Mutations in a minibinder against a bacterial MobA/MobL domain protein

This site on a bacterial MobA/MobL domain-containing protein posed a problem of mixed chemistry. Arginine-rich and tyrosine-bearing loops and helices lay beside strands carrying histidines, a valine and an aspartate, so a binder had to cover nonpolar surface while compensating polar groups for the water they lost.

The target sequence was: MSKLSVQKARRDRELGIRRRPPFNARPISAAGRADRSASGPYATHYTATASWLYINRLAGEDRFGPVPEEYLLKNDLIAAGMCHPLQRMPAELRTGNRIWREADEAAALEGPHAISATHIVADLPPNAEAERWRWLVERYCYDNLVERGMVVSWSIHAKPDADGGWVTPPHAHLLCTARFWRPNARQRDRQKRWLANADQIRVAEDAWLELIGLKPGTPALLRAV

The starting design, a helical minibinder of 63 residues, was: MTELEQLAAEEGSPEARAFVAFAKERGWEQVDELLAKIREGKPVPPADLMDLEALLDEFKEAR

Predicted starting complex, target first:
Amino acid sequence: MSKLSVQKARRDRELGIRRRPPFNARPISAAGRADRSASGPYATHYTATASWLYINRLAGEDRFGPVPEEYLLKNDLIAAGMCHPLQRMPAELRTGNRIWREADEAAALEGPHAISATHIVADLPPNAEAERWRWLVERYCYDNLVERGMVVSWSIHAKPDADGGWVTPPHAHLLCTARFWRPNARQRDRQKRWLANADQIRVAEDAWLELIGLKPGTPALLRAV
Amino acid sequence: MTELEQLAAEEGSPEARAFVAFAKERGWEQVDELLAKIREGKPVPPADLMDLEALLDEFKEAR
């Protein structure tokens, strides 16, 4: 690694700057799956179930086939959990993928373009520790997503290198329902106010950036030197 | 075929080289490996695809 790359990585870590967008969101649908190989670049892109397996580093399959085995071998899973609006969530539903299989089934009934869930990837401050990261993730989820009625499966991935940098820079995965979920009812109507358009995604992004302090500050006025 | 898949298929083209340079300038050193996986039809993690597609959008806006 060059001296410039090491200096940049340290500066980015100190400023909370990342190599990728600090907040990124995608709607999950099966659109285009019928025209593709099950093993192509987008192999785990089409279902919430596959995303749930990926973010939790778990073996399994969605309705289109198994998750690539290489996704399981990463040693970067720091924490995982679920935020939800229910007074009581049965334990087997908090630790399994049933909610996400049901989300995919509900979307499939509407057609291949229907959104089953939203997958968010968001940066965490690298100068914090796992307890702080969990607190940030859960605070964000409850204040911005669960309050609206979403169920959110979340995970935190991070892996330090030997030199004070990162093999995996700390980030959160959030998998968010698109429909009201209840234990004894199928998911039905896509909620039009739950991350359903670019403006709603931008509002969600602004809230994340504000929480973790990544919004640009007021530019310093440069004096003639 | 997505725009990212089209770009990966055009390895060595002026646009593909410009995108790779743009990505590396921003610290995305793994861009070559990811584009190779896409070109070869191999699975790419959803988070890497999400980020790479966002970077491509930034590249197009910067031009």

All structures and binding effects described here were computed rather than measured, so they remain predictions, however plausible.

The first design made W28D in a binder loop, where the tryptophan had lain against target R19, R20 and P21 and hydrogen-bonded to the R19 backbone. For this variant, we'd expect weaker binding than for the starting design, which remained the current lead. No reliable pose emerged. An acid near arginines apparently could not replace the broad indole ring.

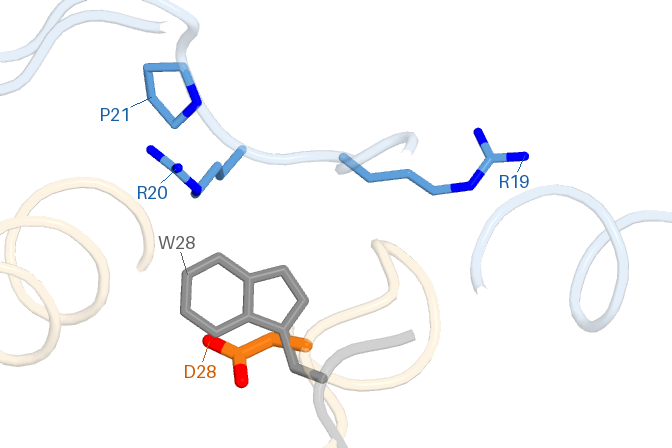
W28D is shown with the old side chain in gray, the new one in orange, and target R19, R20 and P21 in blue. Throughout, dashed lines are the polar contacts of just the one model drawn; the text counts only contacts that most of the models share.

P45D replaced a loop proline, just before binder helix 4, that had rested on target Y54 and Y71. In the model, this variant engaged the target more strongly than the current lead did, and it was carried forward. The aspartate stayed against Y54, hydrogen-bonded to it and formed salt bridges with target R57 and K74, while the backbone of binder A47 also bonded to Y54. These polar gains probably outweighed the loss of binder W28's contacts with target R19 and P21.

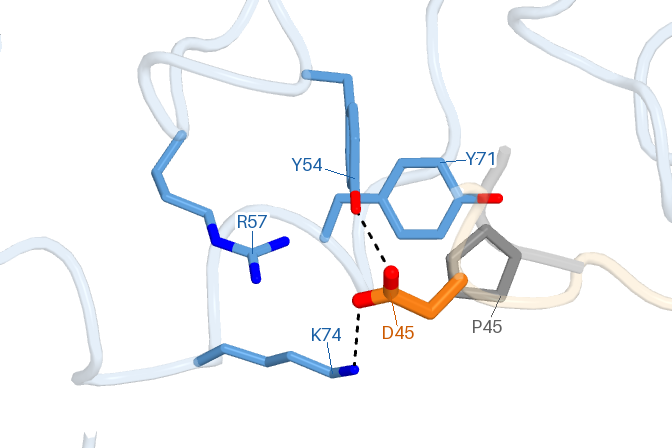
P45D is shown with target Y54, R57, Y71 and K74.

K42W/V44Y changed the same binder loop. The lysine had grazed target S39, G40 and P41, while the valine sat on P41 and bonded through its backbone to target Y71. Following these mutations, the target was predicted to be bound far worse than by the current lead. The binder had no dependable placement, perhaps because two large rings crowded a close-fitting loop.

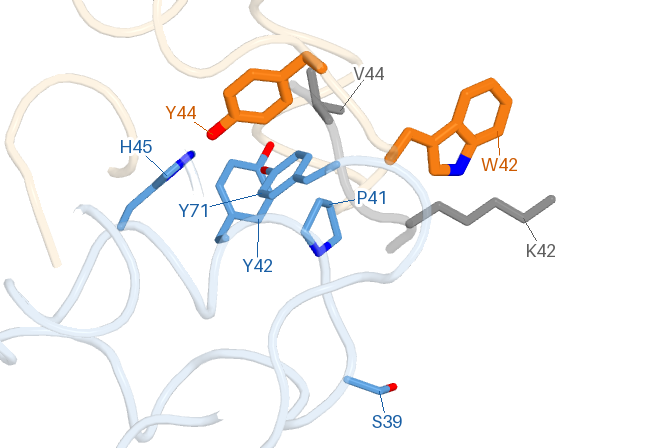
K42W/V44Y is shown with target S39, P41, Y42, H45 and Y71.

A23F/P46R altered a helix 2 alanine with no lasting target contact and a helix 4 proline nestled against target Y54 and Y71. For this pair, we'd expect much weaker binding than the current lead's. The pose was uncertain. Losing the proline's fit against the tyrosines was a plausible cause, though the phenylalanine could also have disturbed the binder.

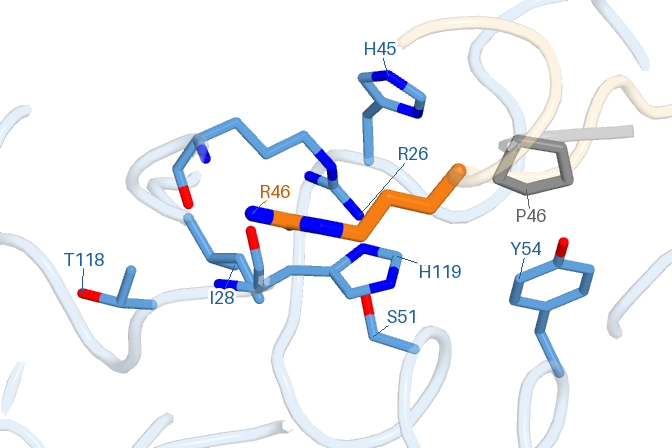
P46R is overlaid on the earlier pose, near target R26, H45, Y54 and H119.

W28S/E58Q replaced the binder's loop tryptophan, by now only brushing target R20, and a helix 4 glutamate without a regular partner. As modelled, the variant engaged the target far less strongly than the current lead did. Neither new residue held a contact, and binder P43 left target S39, binder D45 lost its salt bridge to target R57, and binder E53 lost its hydrogen bond to target Y42. The sparse contacts at the mutated positions did not explain so large an effect.

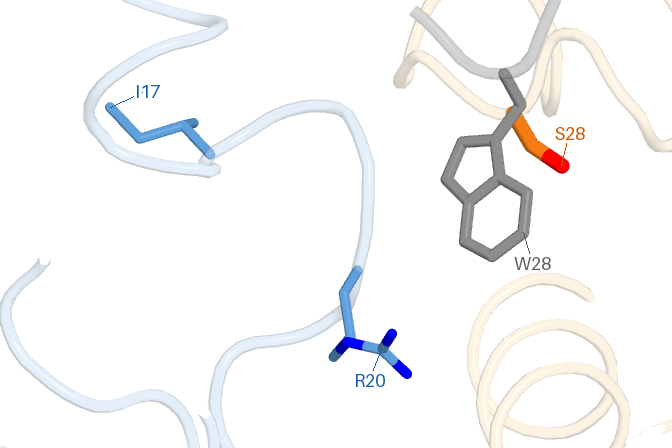
W28S is shown with target I17 and R20.

P43D changed a binder loop proline that had touched target S39, P68 and E70. After this mutation, the target was expected to be bound much worse than by the current lead. No clear pose was found. The aspartate may have both given up nonpolar contact and been repelled by E70.

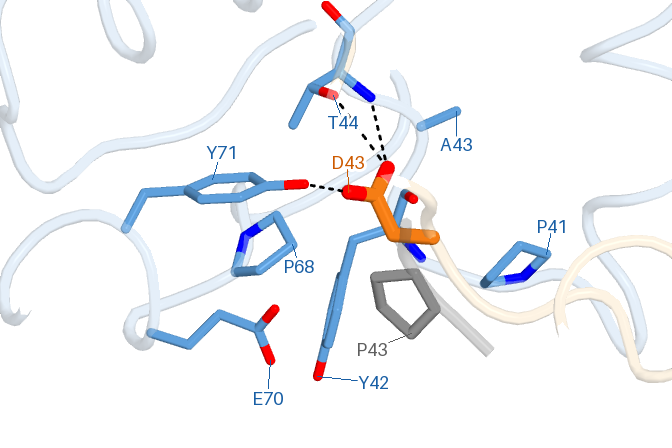
P43D is shown with target P41, Y42, P68, E70 and Y71.

E25S/M50D combined a helix 2 position lacking stable target contact with the helix 4 methionine, which had spread across target N24, A25, R26, H119 and V121. We'd expect this variant to bind far more weakly than the current lead. Its placement was unresolved. A short, charged side chain probably suited the methionine's patch poorly, although that mutation was not tested alone.

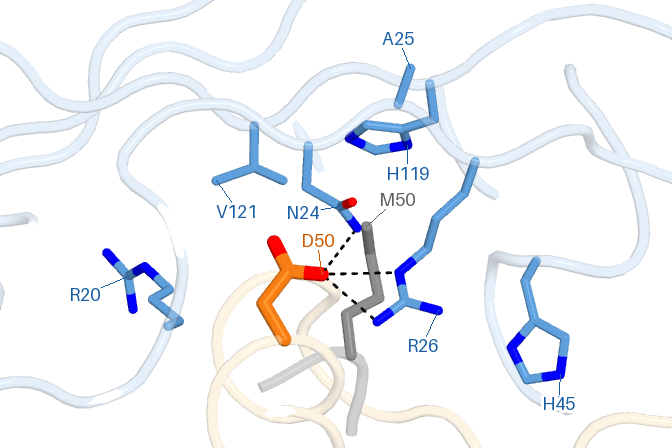
M50D is shown with target N24, A25, R26, H119 and V121.

G27L/E53A replaced a binder loop glycine, then without a persistent contact, and a helix 4 glutamate that had leaned on and hydrogen-bonded to target Y42. The variant was computed to engage the target much less strongly than the current lead did, and it gave no trustworthy pose. Either the lost hydrogen bond or the loss of glycine's backbone freedom could have been responsible.

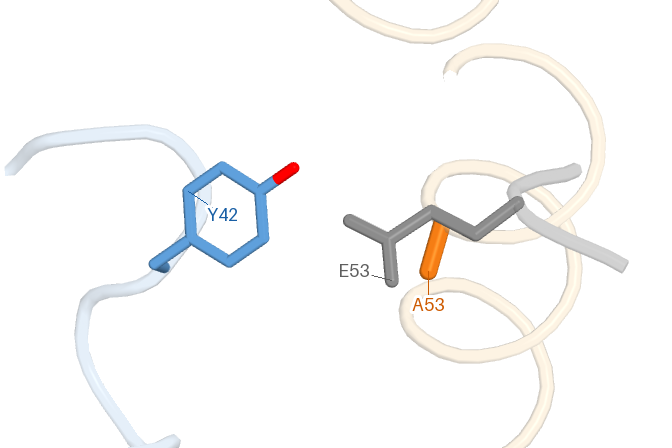
E53A is overlaid on the earlier pose beside target Y42.

R26N/A47R changed a binder helix 2 arginine that had no settled contact and a helix 4 alanine whose backbone had bonded to target Y54. Following these mutations, the target was predicted to be bound far better than by the current lead, and both were kept alongside P45D.

The pose shifted. Binder N26 lay against target R19 and hydrogen-bonded to it, including backbone to backbone. Binder R47 reached along target R20, V121 and H171, hydrogen-bonding to H171 and forming a salt bridge with target D123, which presumably offset the like charge of R20. Binder E5, W28 and D48 gained polar contacts with target Y46, R19 and R20, respectively, while binder T2 and P43 left target Y42 and S39. This design alone could not divide the credit between the mutations.

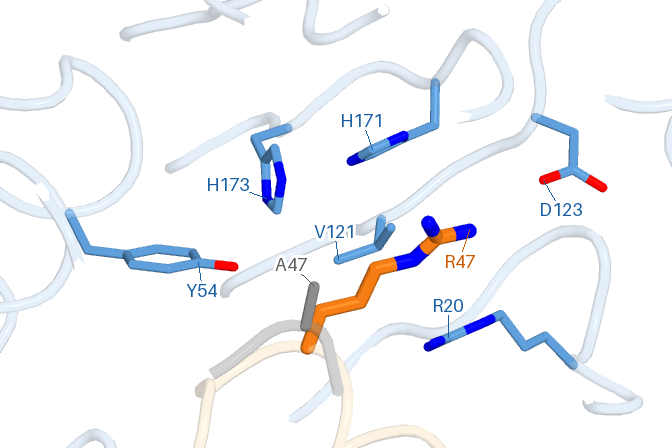
A47R is shown with target R20, Y54, V121, D123, H171 and H173.

N26R restored the binder's original arginine in place of the asparagine bonded to target R19. For this reversal, we'd expect far weaker binding than the current lead's. The arginine only skimmed target R18 and R19, and binder E58 lost its salt bridge to R19. The asparagine therefore seemed important in its own right, probably because a small neutral amide could approach a positive loop that repelled arginine.

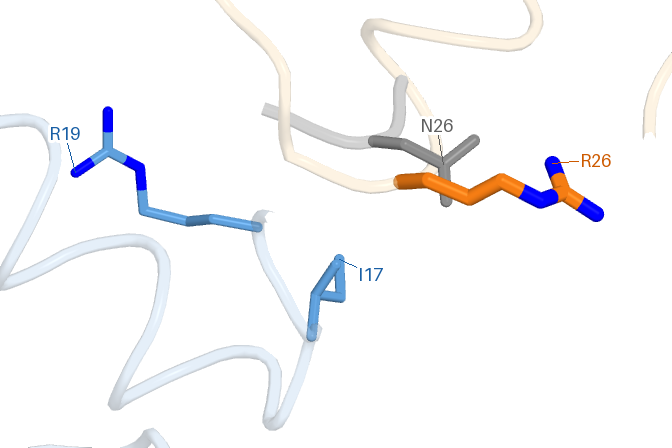
N26R is shown with target I17 and R19.

R47D/M50E put acids in binder helix 4, replacing the arginine paired with target D123 and the methionine covering target N24, R26, H119 and V121. In the prediction, this variant engaged the target far less strongly than the current lead did. No convincing pose emerged. Repulsion from D123 and burial of charge near V121 were both possible causes.

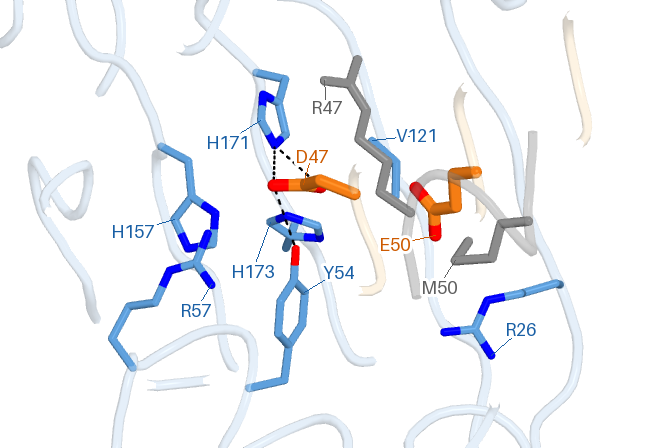
R47D/M50E is shown with target R26, Y54, R57, V121 and H171.

D45Y/M50D replaced the binder aspartate that held target Y54 and K74, together with the same methionine over the target's strands. With these mutations, the target was expected to be bound much worse than by the current lead. The binder could not be placed reliably. It had presumably given up both a salt bridge and nonpolar packing, in unknown proportions.

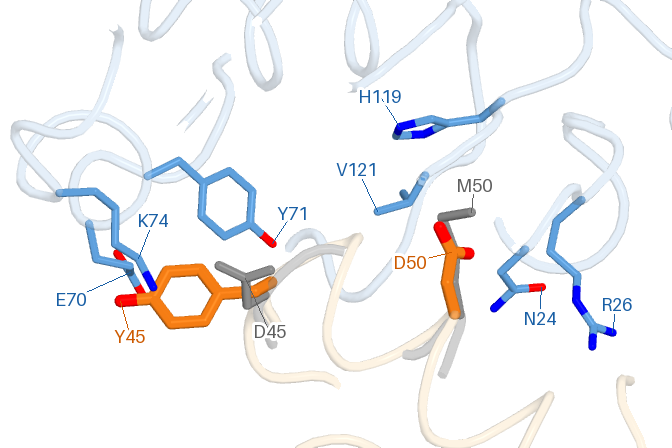
D45Y/M50D is overlaid on the earlier pose, near target N24, R26, Y71, K74, H119 and V121.

A54R lengthened a helix 4 residue that had only lightly met target P21 and N24. Here we'd expect binding far weaker than the current lead's. The arginine rested on P21, bonded to the backbone of target F23 and paired with target E205, but the binder shifted and its N26 lost all contact with target R19. The new interactions apparently cost a more valuable one.

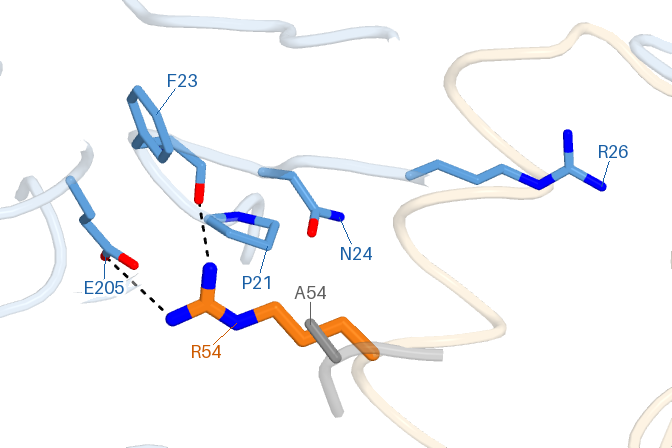
A54R is shown with target P21, F23, N24, R26 and E205.

R47D alone reversed the charge of the binder residue that had contacted target R20, V121, D123 and H171. The modelled variant engaged the target much less strongly than the current lead did. The aspartate instead touched and hydrogen-bonded to target Y54, while binder W28 and D48 lost target R20 and binder D51 lost target P21. This suggested that the position needed arginine's reach and charge to pair with D123.

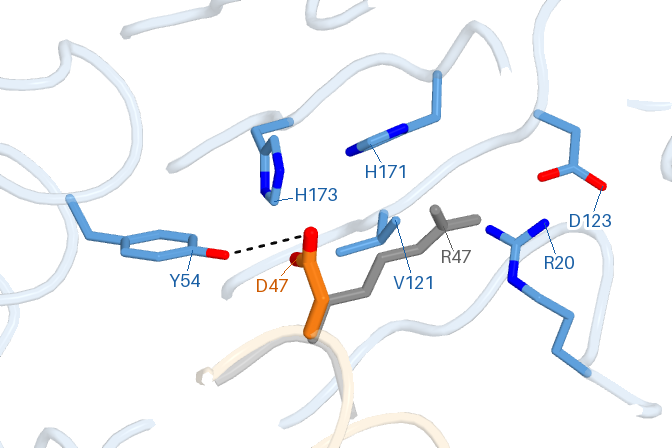
R47D is shown with target R20, Y54, V121, D123, H171 and H173.

G41F/E58S replaced a binder loop glycine at the edge of target G40 and P41, and the helix 4 glutamate paired with target R19. Following these mutations, the target was predicted to be bound far worse than by the current lead. The pose was undetermined, leaving loop crowding and the lost salt bridge as candidate explanations.

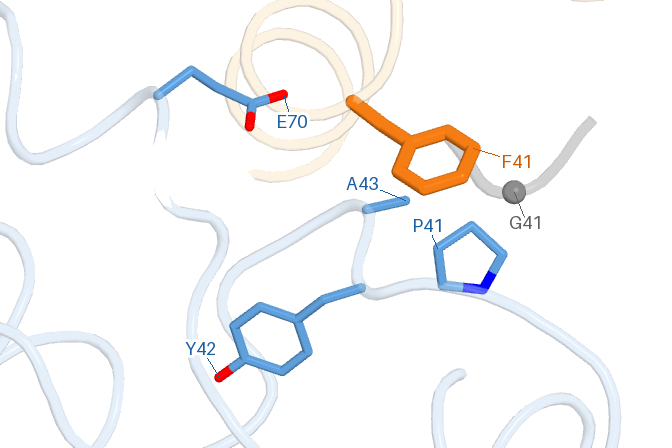
G41F is overlaid on the earlier pose, near target P41, Y42, A43 and E70.

The best design overall carried R26N/P45D/A47R and was predicted to bind far better than the start, with a confidently modelled interface. Its sequence was: MTELEQLAAEEGSPEARAFVAFAKENGWEQVDELLAKIREGKPVDPRDLMDLEALLDEFKEAR

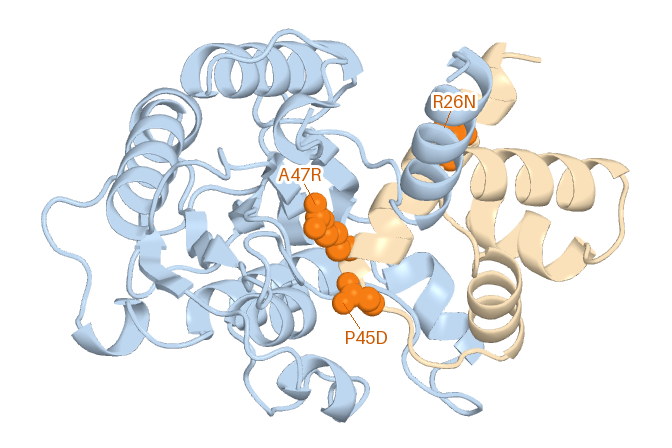
The final complex is shown with the target in pale blue, the binder in pale orange and the side chains of R26N/P45D/A47R as orange spheres.

The predictions favored an interface carried by binder helix 4 and the loop before it, with a further hold on target R19. At binder position 26 they favored a small neutral hydrogen-bonding side chain, at 45 an acid for target Y54 and K74, and at 47 a long positive side chain reaching target D123 and H171. Binder acids E5, D48, D51, E53, D57 and E58 met the target's arginines. The predictions also favored keeping binder W28 and P43 for packing and, on evidence from paired mutations only, V44, P46 and M50. They disfavored acids at binder positions 28, 43, 47 and probably 50, arginine at 26 or 54, and, less certainly, large aromatic rings in the loop from 41 to 45.